# Designing a minibinder against a bacterial DUF2892 domain-containing protein

Our target is a DUF2892 domain-containing protein from bacteria.

Target sequence: MIDVNKTEPGRVRANTAPEINQRIDKRIEENVRYYSGQPIEKMAERIRDLDEEWDFERVIQAMASSVSLTGIMLGATADRRWFLLPTVVLSFLLLHAIQGWCPPVAVLRRLGIRTREEIDRERYALKALAGDFAGLTRDVDTIEDTLVAVK

Starting binder: DQILRNKIISHILVTIIESEVVYYLEEEIEEARANGDEKGAKEAELVLRVMKSIFTIMHIMILI

Here is the predicted structure of the unmutated complex.
């Protein structure tokens, strides 16, 4: 078995308090345990819900873009001093892109906003329990089936 | 540790940026009023109020 615990944690998780990460991880386990006892149709519905869940990066990008666009429109139409707003917001978005941290990280993580990796952990656990990986081998002839299974 | 270091660095950075932005806007308000441009002063005051609120929110977020 490949030891996935030796992979580097995501930058957002590294900048999140450990007890919050543990709470999110526990909720993933609880959800997987719950849906493992449900009909396949319910598991498929949950998997679709997970595909539509907004991950942490999407939330940050939507917030920063919305505020920045508003500030730019105000700076262009009402008063040029409004350009300070997008300048500050986008500077912190850049800091987040480089370091994985910005002031909203603490709040959004405490609210339970999950990274794509955390959402996918639940999603792939449910796909495995539903049997989507059954019959996959190291055979070259099954590579396409493997690529379809992880969609 | 990394979380504490990031909080300290971010607090310093937000404080520096806040100081520069507030100083600039307060100077602009005083200049507008000295020139009799009350409309321009009120618009700059609105920007200042919003920016101060954003910096306050940022400081609160860092503490959480």
């Amino acid at each position: 078995m490949i030891d996935v615990n030796k992979t580097e944690p995501g930058r957002v998780r590294a900048n999140t308090a450990p007890e919050i990460n543990q709470r999110i991880d526990k909720r993933i386990e609880e959800n997987v345990r719950y849906y493992s006892g449900q009909p396949i149709e319910k598991m498929a519905e949950r998997i679709r819900d997970l595909d539509e869940e907004w991950d942490f990066e999407r939330v940050i990008q939507a917030m920063a873009s919305s505020v920045s666009l508003t500030g730019i429109m105000l700076g262009a139409t009402a008063d040029r001093r409004w350009f300070l707003l997008p300048t500050v917001v986008l500077s912190f978005l850049l800091l987040h892109a480089i370091q994985g941290w910005c002031p909203p990280v603490a709040v959004l993580r405490r609210l339970g906003i999950r990274t794509r990796e955390e959402i996918d952990r639940e999603r792939y656990a449910l796909k495995a329990l539903a049997g989507d990986f059954a019959g996959l081998t190291r055979d070259v002839d099954t590579i396409e089936d493997t690529l379809v299974a992880v969609k | 540790d990394q979380i504490l270091r990031n909080k300290i660095i971010s607090h310093i950075l937000v404080t520096i940026i806040e100081s520069e932005v507030v100083y600039y806007l307060e100077e602009e308000i005083e200049e507008a009023r000295a020139n009799g441009d009350e409309k321009g002063a009120k618009e700059a005051e609105l920007v200042l109020r919003v920016m101060k609120s954003i910096f306050t929110i940022m400081h609160i977020m860092i503490l959480i």

Every structure and outcome we discuss is a computer prediction, with nothing measured at the bench.

## Round 1: N6→S and I64→Q

The calculation strongly disfavors this pair. In the starting binder, our first incumbent, N6 hydrogen-bonds to target N15, while the terminal I64 rests against target A106 and R110. The variant cannot be placed reliably. Serine may be too short for the bond, and glutamine may be a poor substitute for a nonpolar contact.

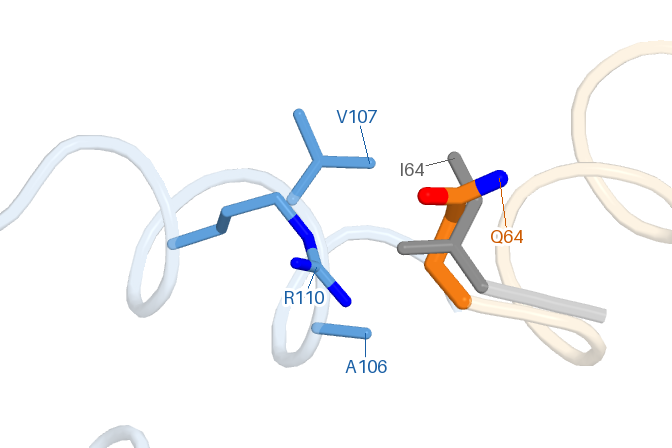
Binder I64→Q beside target A106, V107 and R110, with the old side chain gray, the new one orange and the target's residues blue. Throughout, dashed lines are the polar contacts of just the one model drawn; a bond that most other predictions lack is treated as absent in the text.

## Round 2: I17→L and M51→S

These mutations are heavily disfavored. I17, on the binder's first helix, touches target F92, and M51, on the second, spans target L84, L85 and V88. No dependable pose survives. Leucine is a mild change, so we might suspect the small, polar serine, which would leave that greasy patch uncovered.

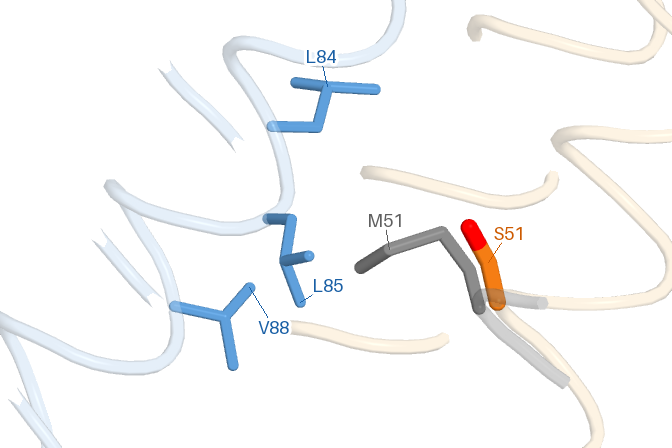
Binder M51→S with target L84, L85 and V88.

## Round 3: M51→I and I64→Y

Again the calculation comes down hard against the variant, and its placement is uncertain. Isoleucine keeps binder position 51 hydrophobic, but may lack methionine's flexible reach across target L84, L85 and V88. Tyrosine, meanwhile, brings a large ring to the site by target A106 and R110. Either could be responsible.

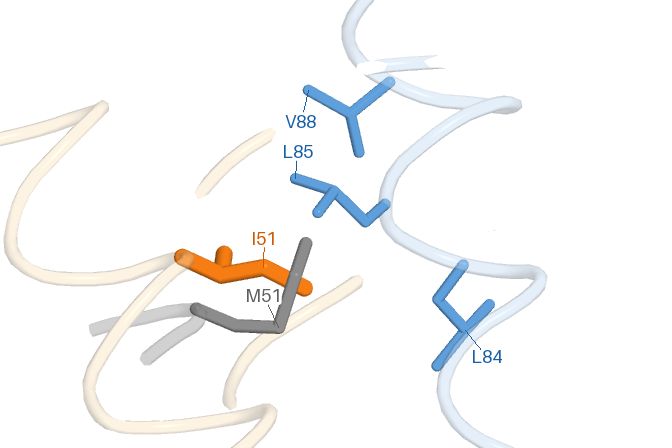
Binder M51→I with target L84, L85 and V88.

## Round 4: L46→F and I64→Q

This combination is sharply disfavored. Binder L46, on the second helix, lies against target W82. A phenylalanine could in principle stack with tryptophan, but we get no trustworthy complex to inspect. Binder I64 has now been replaced in three losing pairs, which makes it a suspect, though it never changes alone.

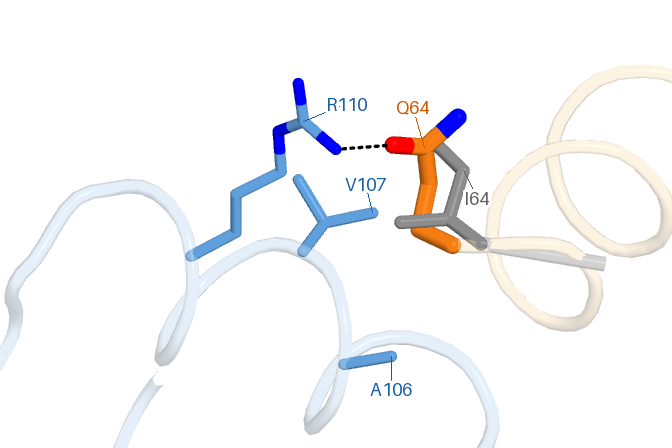
Binder I64→Q with target A106, V107 and R110.

## Round 5: E30→K and L46→E

The calculation disfavors these by a wide margin and finds no settled binding mode. Binder E30 has no lasting contact with the target, although reversing its charge could affect the binder's own helices. The more direct explanation is that glutamate at 46 puts a charge where leucine covered the ring of target W82.

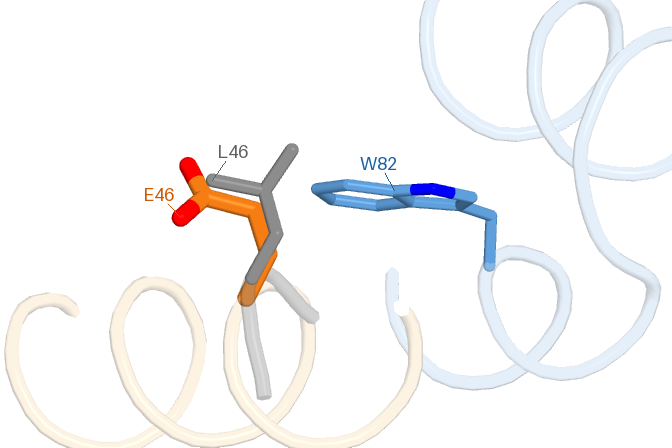
Binder L46→E with target W82.

## Round 6: I3→L and I17→M

This pair is favored by the calculation and becomes the incumbent. Binder I3 touched target N15, and leucine reaches W101 as well. At binder position 17, methionine keeps the contact with target F92 and adds V88. Elsewhere, binder N6 and K7 settle against target W101 and M58 meets V88, while Q2 gives up its hydrogen bond to N15.

Notice that both mutations remove a branch next to the backbone. That generally suits a helix, and may help these side chains reach more hydrophobic surface, but we cannot divide the credit.

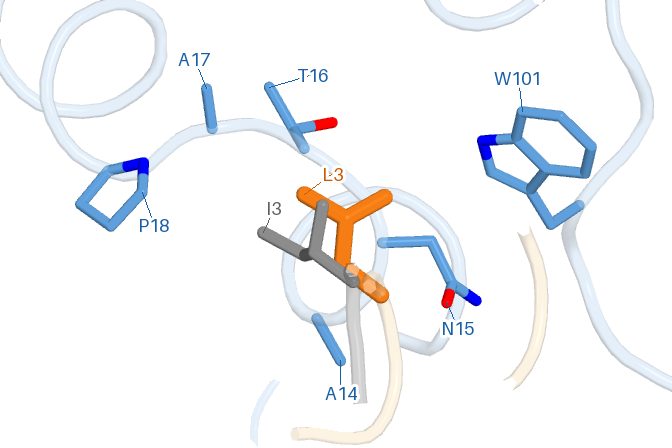
Binder I3→L with target residues A14 through P18 and W101.

## Round 7: E28→F and M58→Q

Against the new incumbent, this variant is strongly disfavored. Binder E28 forms a salt bridge with target R81, and binder M58 nestles against target V88 and F92. Phenylalanine removes the charge, glutamine brings an amide to a nonpolar surface, and the docking becomes unreliable. Both changes plausibly cost something.

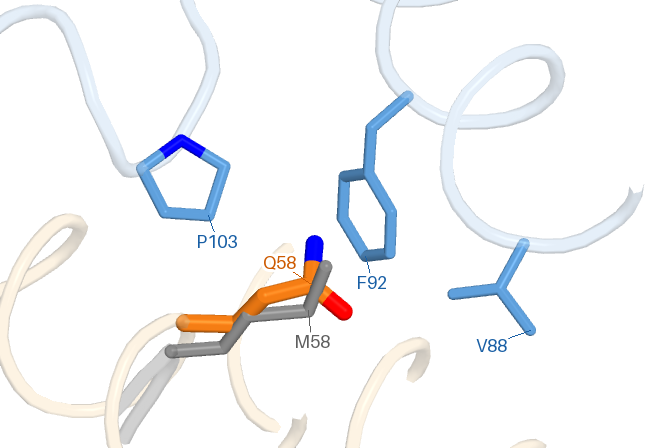
Binder M58→Q with target V88, F92 and P103, the variant laid onto the earlier design's pose.

## Round 8: E28→Y and F55→W

The verdict is heavily unfavorable, with no convincing pose. Tyrosine can hydrogen-bond, but cannot replace the negative charge that binder E28 offers target R81. On the second helix, F55 contacts target V88, and tryptophan may be too bulky for that spot.

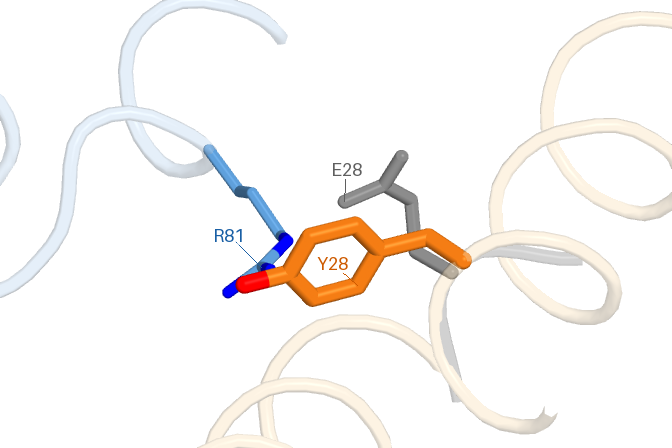
Binder E28→Y with target R81, the variant laid onto the earlier design's pose.

## Round 9: E28→Y and E43→H

Here too the calculation strongly disfavors the mutations. Binder E43 sits close to target D79, acid beside acid, so histidine might relieve a repulsion. But the salt bridge to target R81 is sacrificed again, and the model cannot position the binder with confidence. Any benefit at 43 is hidden from us.

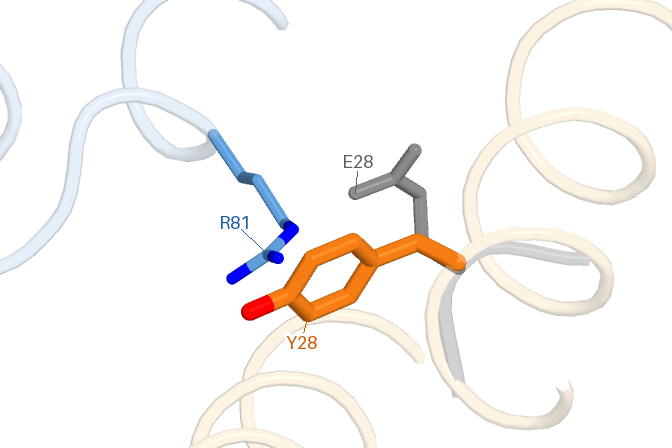
Binder E28→Y beside target R81, with the variant overlaid on the earlier design's pose.

## Round 10: L25→E and M58→K

This pair falls far behind in the calculation. Binder L25 lies against target R81 and L84, and M58 against V88 and F92. A glutamate might pair with the arginine, but no clear complex emerges. The likely trouble is that both mutations put charges into hydrophobic contacts, where shedding water is expensive.

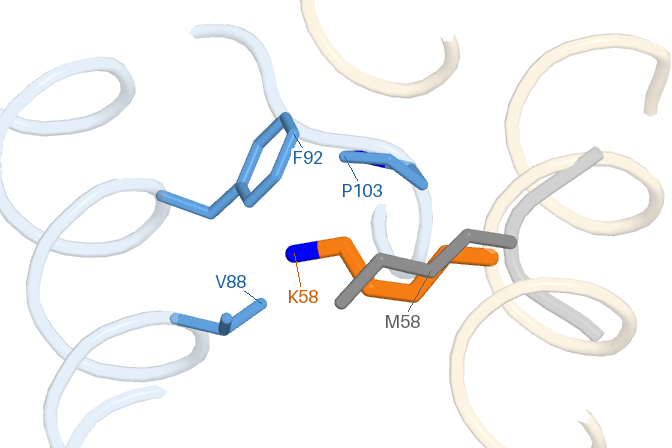
Binder M58→K with target V88, F92 and P103, the variant laid onto the earlier design's pose.

## Round 11: A44→I and L46→Y

The calculation strongly disfavors these larger side chains. This time we do have a pose: binder I44 touches target R81 as alanine did, and binder Y46 touches target W82 as leucine did. The partners are unchanged, so the contacts do not explain the drop.

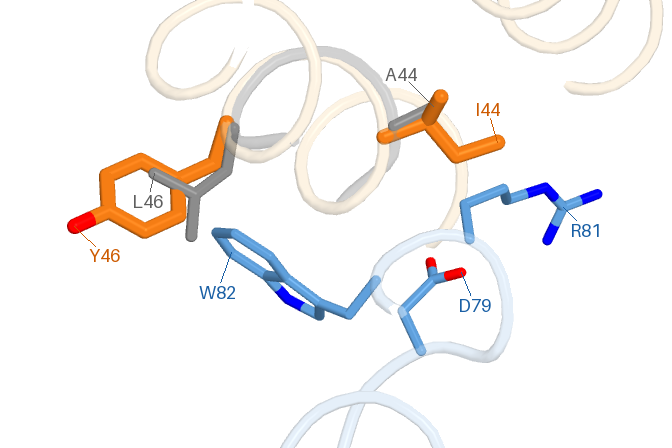
Binder A44→I and L46→Y with target D79, R81 and W82.

## Round 12: L3→I and A44→L

This variant is deeply disfavored and has no reliable placement. Restoring isoleucine at binder position 3 may forfeit leucine's contact with target W101. Yet the starting design docked with that isoleucine, so suspicion also falls on position 44, where a second enlargement suggests limited room beside target R81.

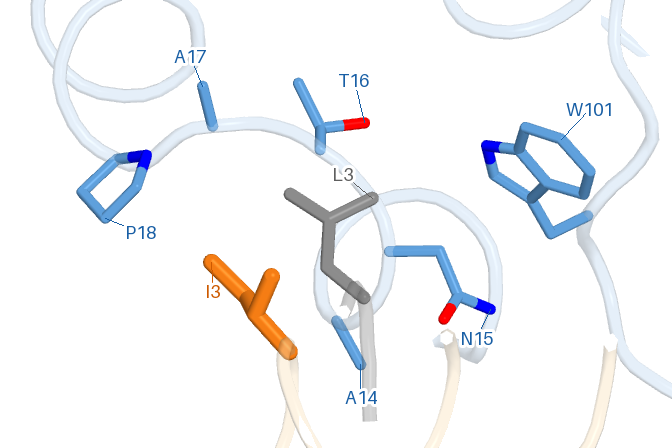
Binder L3→I with target residues A14 through P18 and W101.

## Round 13: Q2→A and F55→Y

Modest as they look, these mutations are strongly disfavored, and the binding mode is left unresolved. Alanine trims away the side chain with which binder Q2 touches target N15. Tyrosine adds a hydroxyl to the ring that meets target V88. Like tryptophan earlier, it may be too large or too polar there.

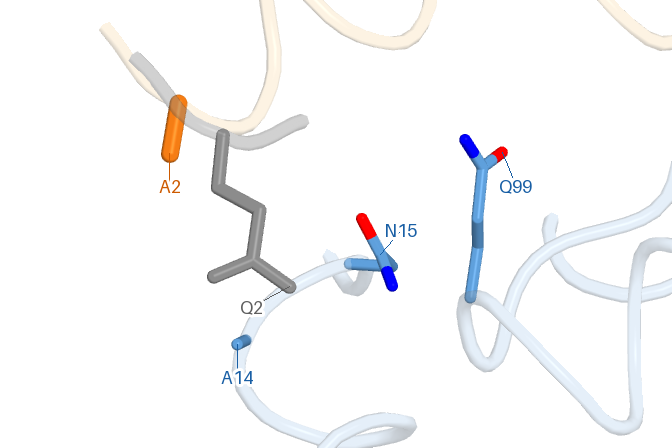
Binder Q2→A with target A14, N15 and Q99.

## Round 14: Y24→D and I54→W

The calculation weighs heavily against this pair. Binder Y24 covers target L84, and binder I54 meets target L85. Aspartate is short and charged, a poor partner for leucine, while tryptophan may crowd the second helix's contact face. Without a credible pose, both explanations remain inferences.

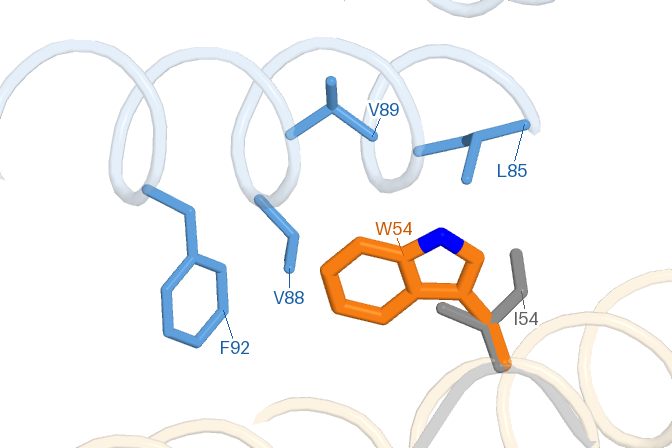
Binder I54→W with target L85, V88, V89 and F92.

## Round 15: N6→Q and V47→I

The calculation is about neutral here, so the incumbent stays. Glutamine at binder position 6 loses the hydrogen bond to target N15, keeps W101 and reaches Q99. Isoleucine at 47 retains target R81 and W82 and adds D79.

Around them, binder Q2 regains its bond to target N15, and binder Y24 and the G40 backbone engage target R81. But binder L3 and K7 leave target W101, and A44 leaves R81. The gains and losses appear to cancel.

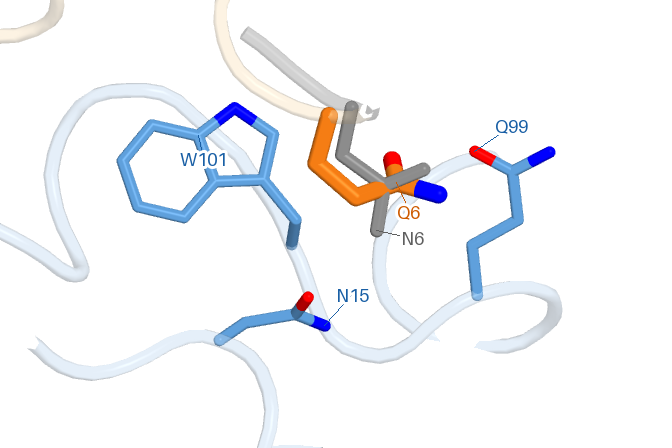
Binder N6→Q with target N15, Q99 and W101.

## Round 16: L13→I and E28→F

These mutations are disfavored by a large margin, and the model cannot settle on a complex. Binder L13 only grazes target F92 and L95, so there seems little to lose there. E28 is more telling: all four variants that trade it for an aromatic ring fare badly, consistent with a need for the salt bridge to target R81.

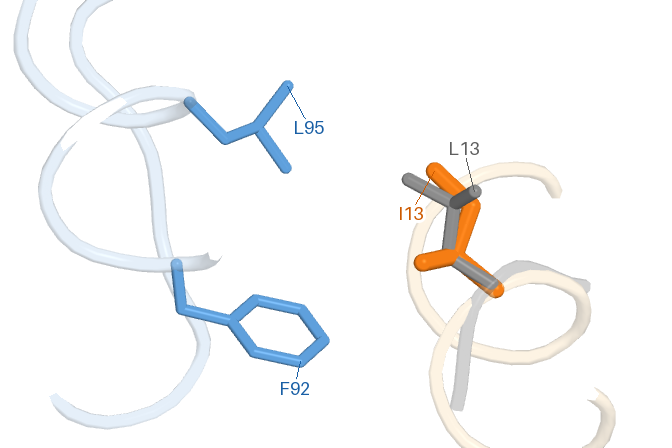
Binder L13→I with target F92 and L95, the variant laid onto the earlier design's pose.

## Round 17: I9→T and V14→L

The calculation favors this pair, and we carry it forward as the incumbent. Binder I9 just brushed target Q99, and threonine lightly touches both Q99 and L95. Leucine at 14 meets target F92, as valine did, with a longer side chain.

The interesting change is nearby, where binder N6 now lies against target Q99 and forms hydrogen bonds with it involving the backbone. Binder M17 loses target F92, I54 loses L85, and M58 loses V88. Perhaps the two mutations together reseat the first helix, with the new polar contacts outweighing those losses.

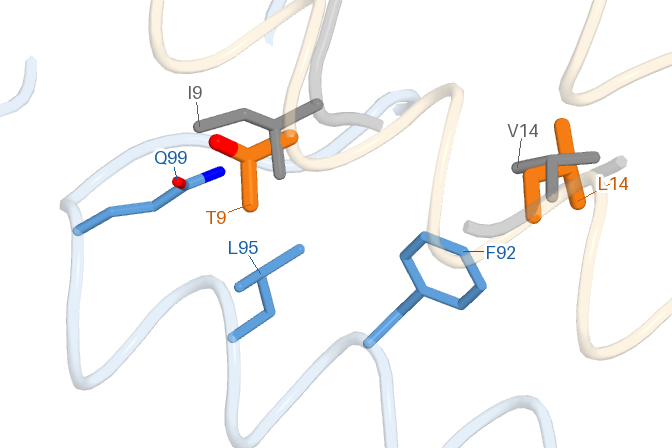
Binder V14→L and I9→T with target F92, L95 and Q99.

## Round 18: K7→V and E43→N

The result is strongly disfavored by the calculation. Locally, things look fine: binder V7 still touches target W101, and N43 replaces the repulsion from target D79 with a hydrogen bond. Binder M17 and I54 even recover target F92 and L85. However, binder N6 and S10 lose their hydrogen bonds to target Q99, which may matter more than all those repairs.

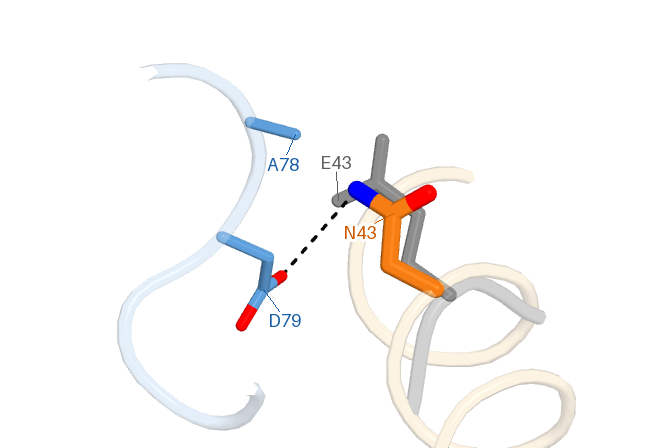
Binder E43→N with target A78 and D79.

## Round 19: Y24→K and L46→F

The calculation puts this variant far below the incumbent. Lysine at binder position 24 abandons target L84 and finds no stable partner, while F46 keeps the contact with target W82. Binder N6 and S10 each lose a hydrogen bond to target Q99. Uncovering L84 and loosening that distant network could both contribute.

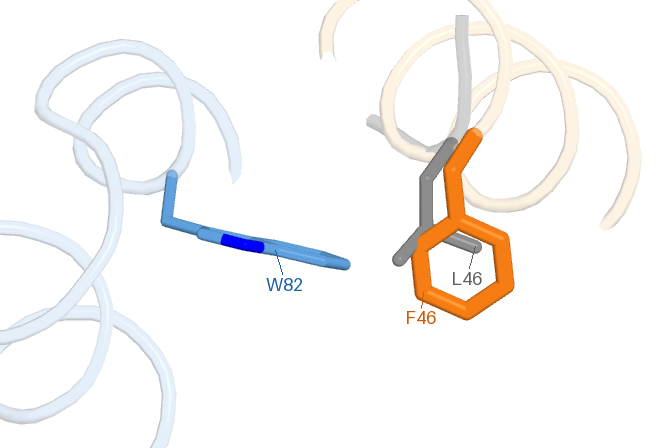
Binder L46→F with target W82.

## What this target wants

The best design is the incumbent from round 17, carrying I3→L, I9→T, V14→L and I17→M. Its modelled interface is confident, and the calculation favors it greatly over the start.

Final binder: DQLLRNKITSHILLTIMESEVVYYLEEEIEEARANGDEKGAKEAELVLRVMKSIFTIMHIMILI

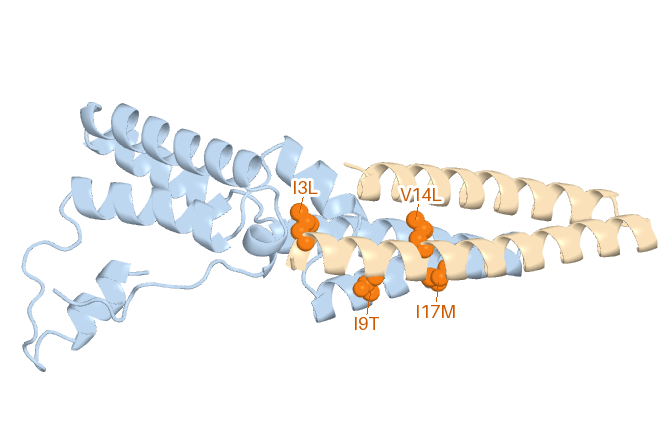
The whole final complex, with the target pale blue, the binder pale orange and side chains that differ from the start as orange spheres.

The predictions favor a long hydrophobic face with polar anchors toward its ends. On the binder's first helix, L3 and K7 lie against target W101, while N6 and S10 offer small polar groups to target Q99, with N6 also bonding to N15. Leucines at 13 and 14 cover target F92, and a flexible M17 reaches T87, V88 and S91. Binder V21, Y24 and L25 shield target L84, and an acidic E28 pairs with target R81.

On the second helix, the predictions favor a small A44 by target R81, aliphatic L46, V47 and V50 around target W82, and M51 and F55 against the patch around V88. Binder M58, M61, I62 and I64 continue the nonpolar face over target F92, W101, P103, P104, A106, V107 and R110.

Because mutations always come in pairs, our cautions about single positions are inferences. The predictions argue against polar or charged replacements in the hydrophobic face, extra bulk at binder positions 44, 46, 54 and 55, and replacing E28, M51 or I64. What they favor is modest reshaping of the first helix that keeps the hydrophobic surface covered and the hydrogen bonds to target Q99 intact.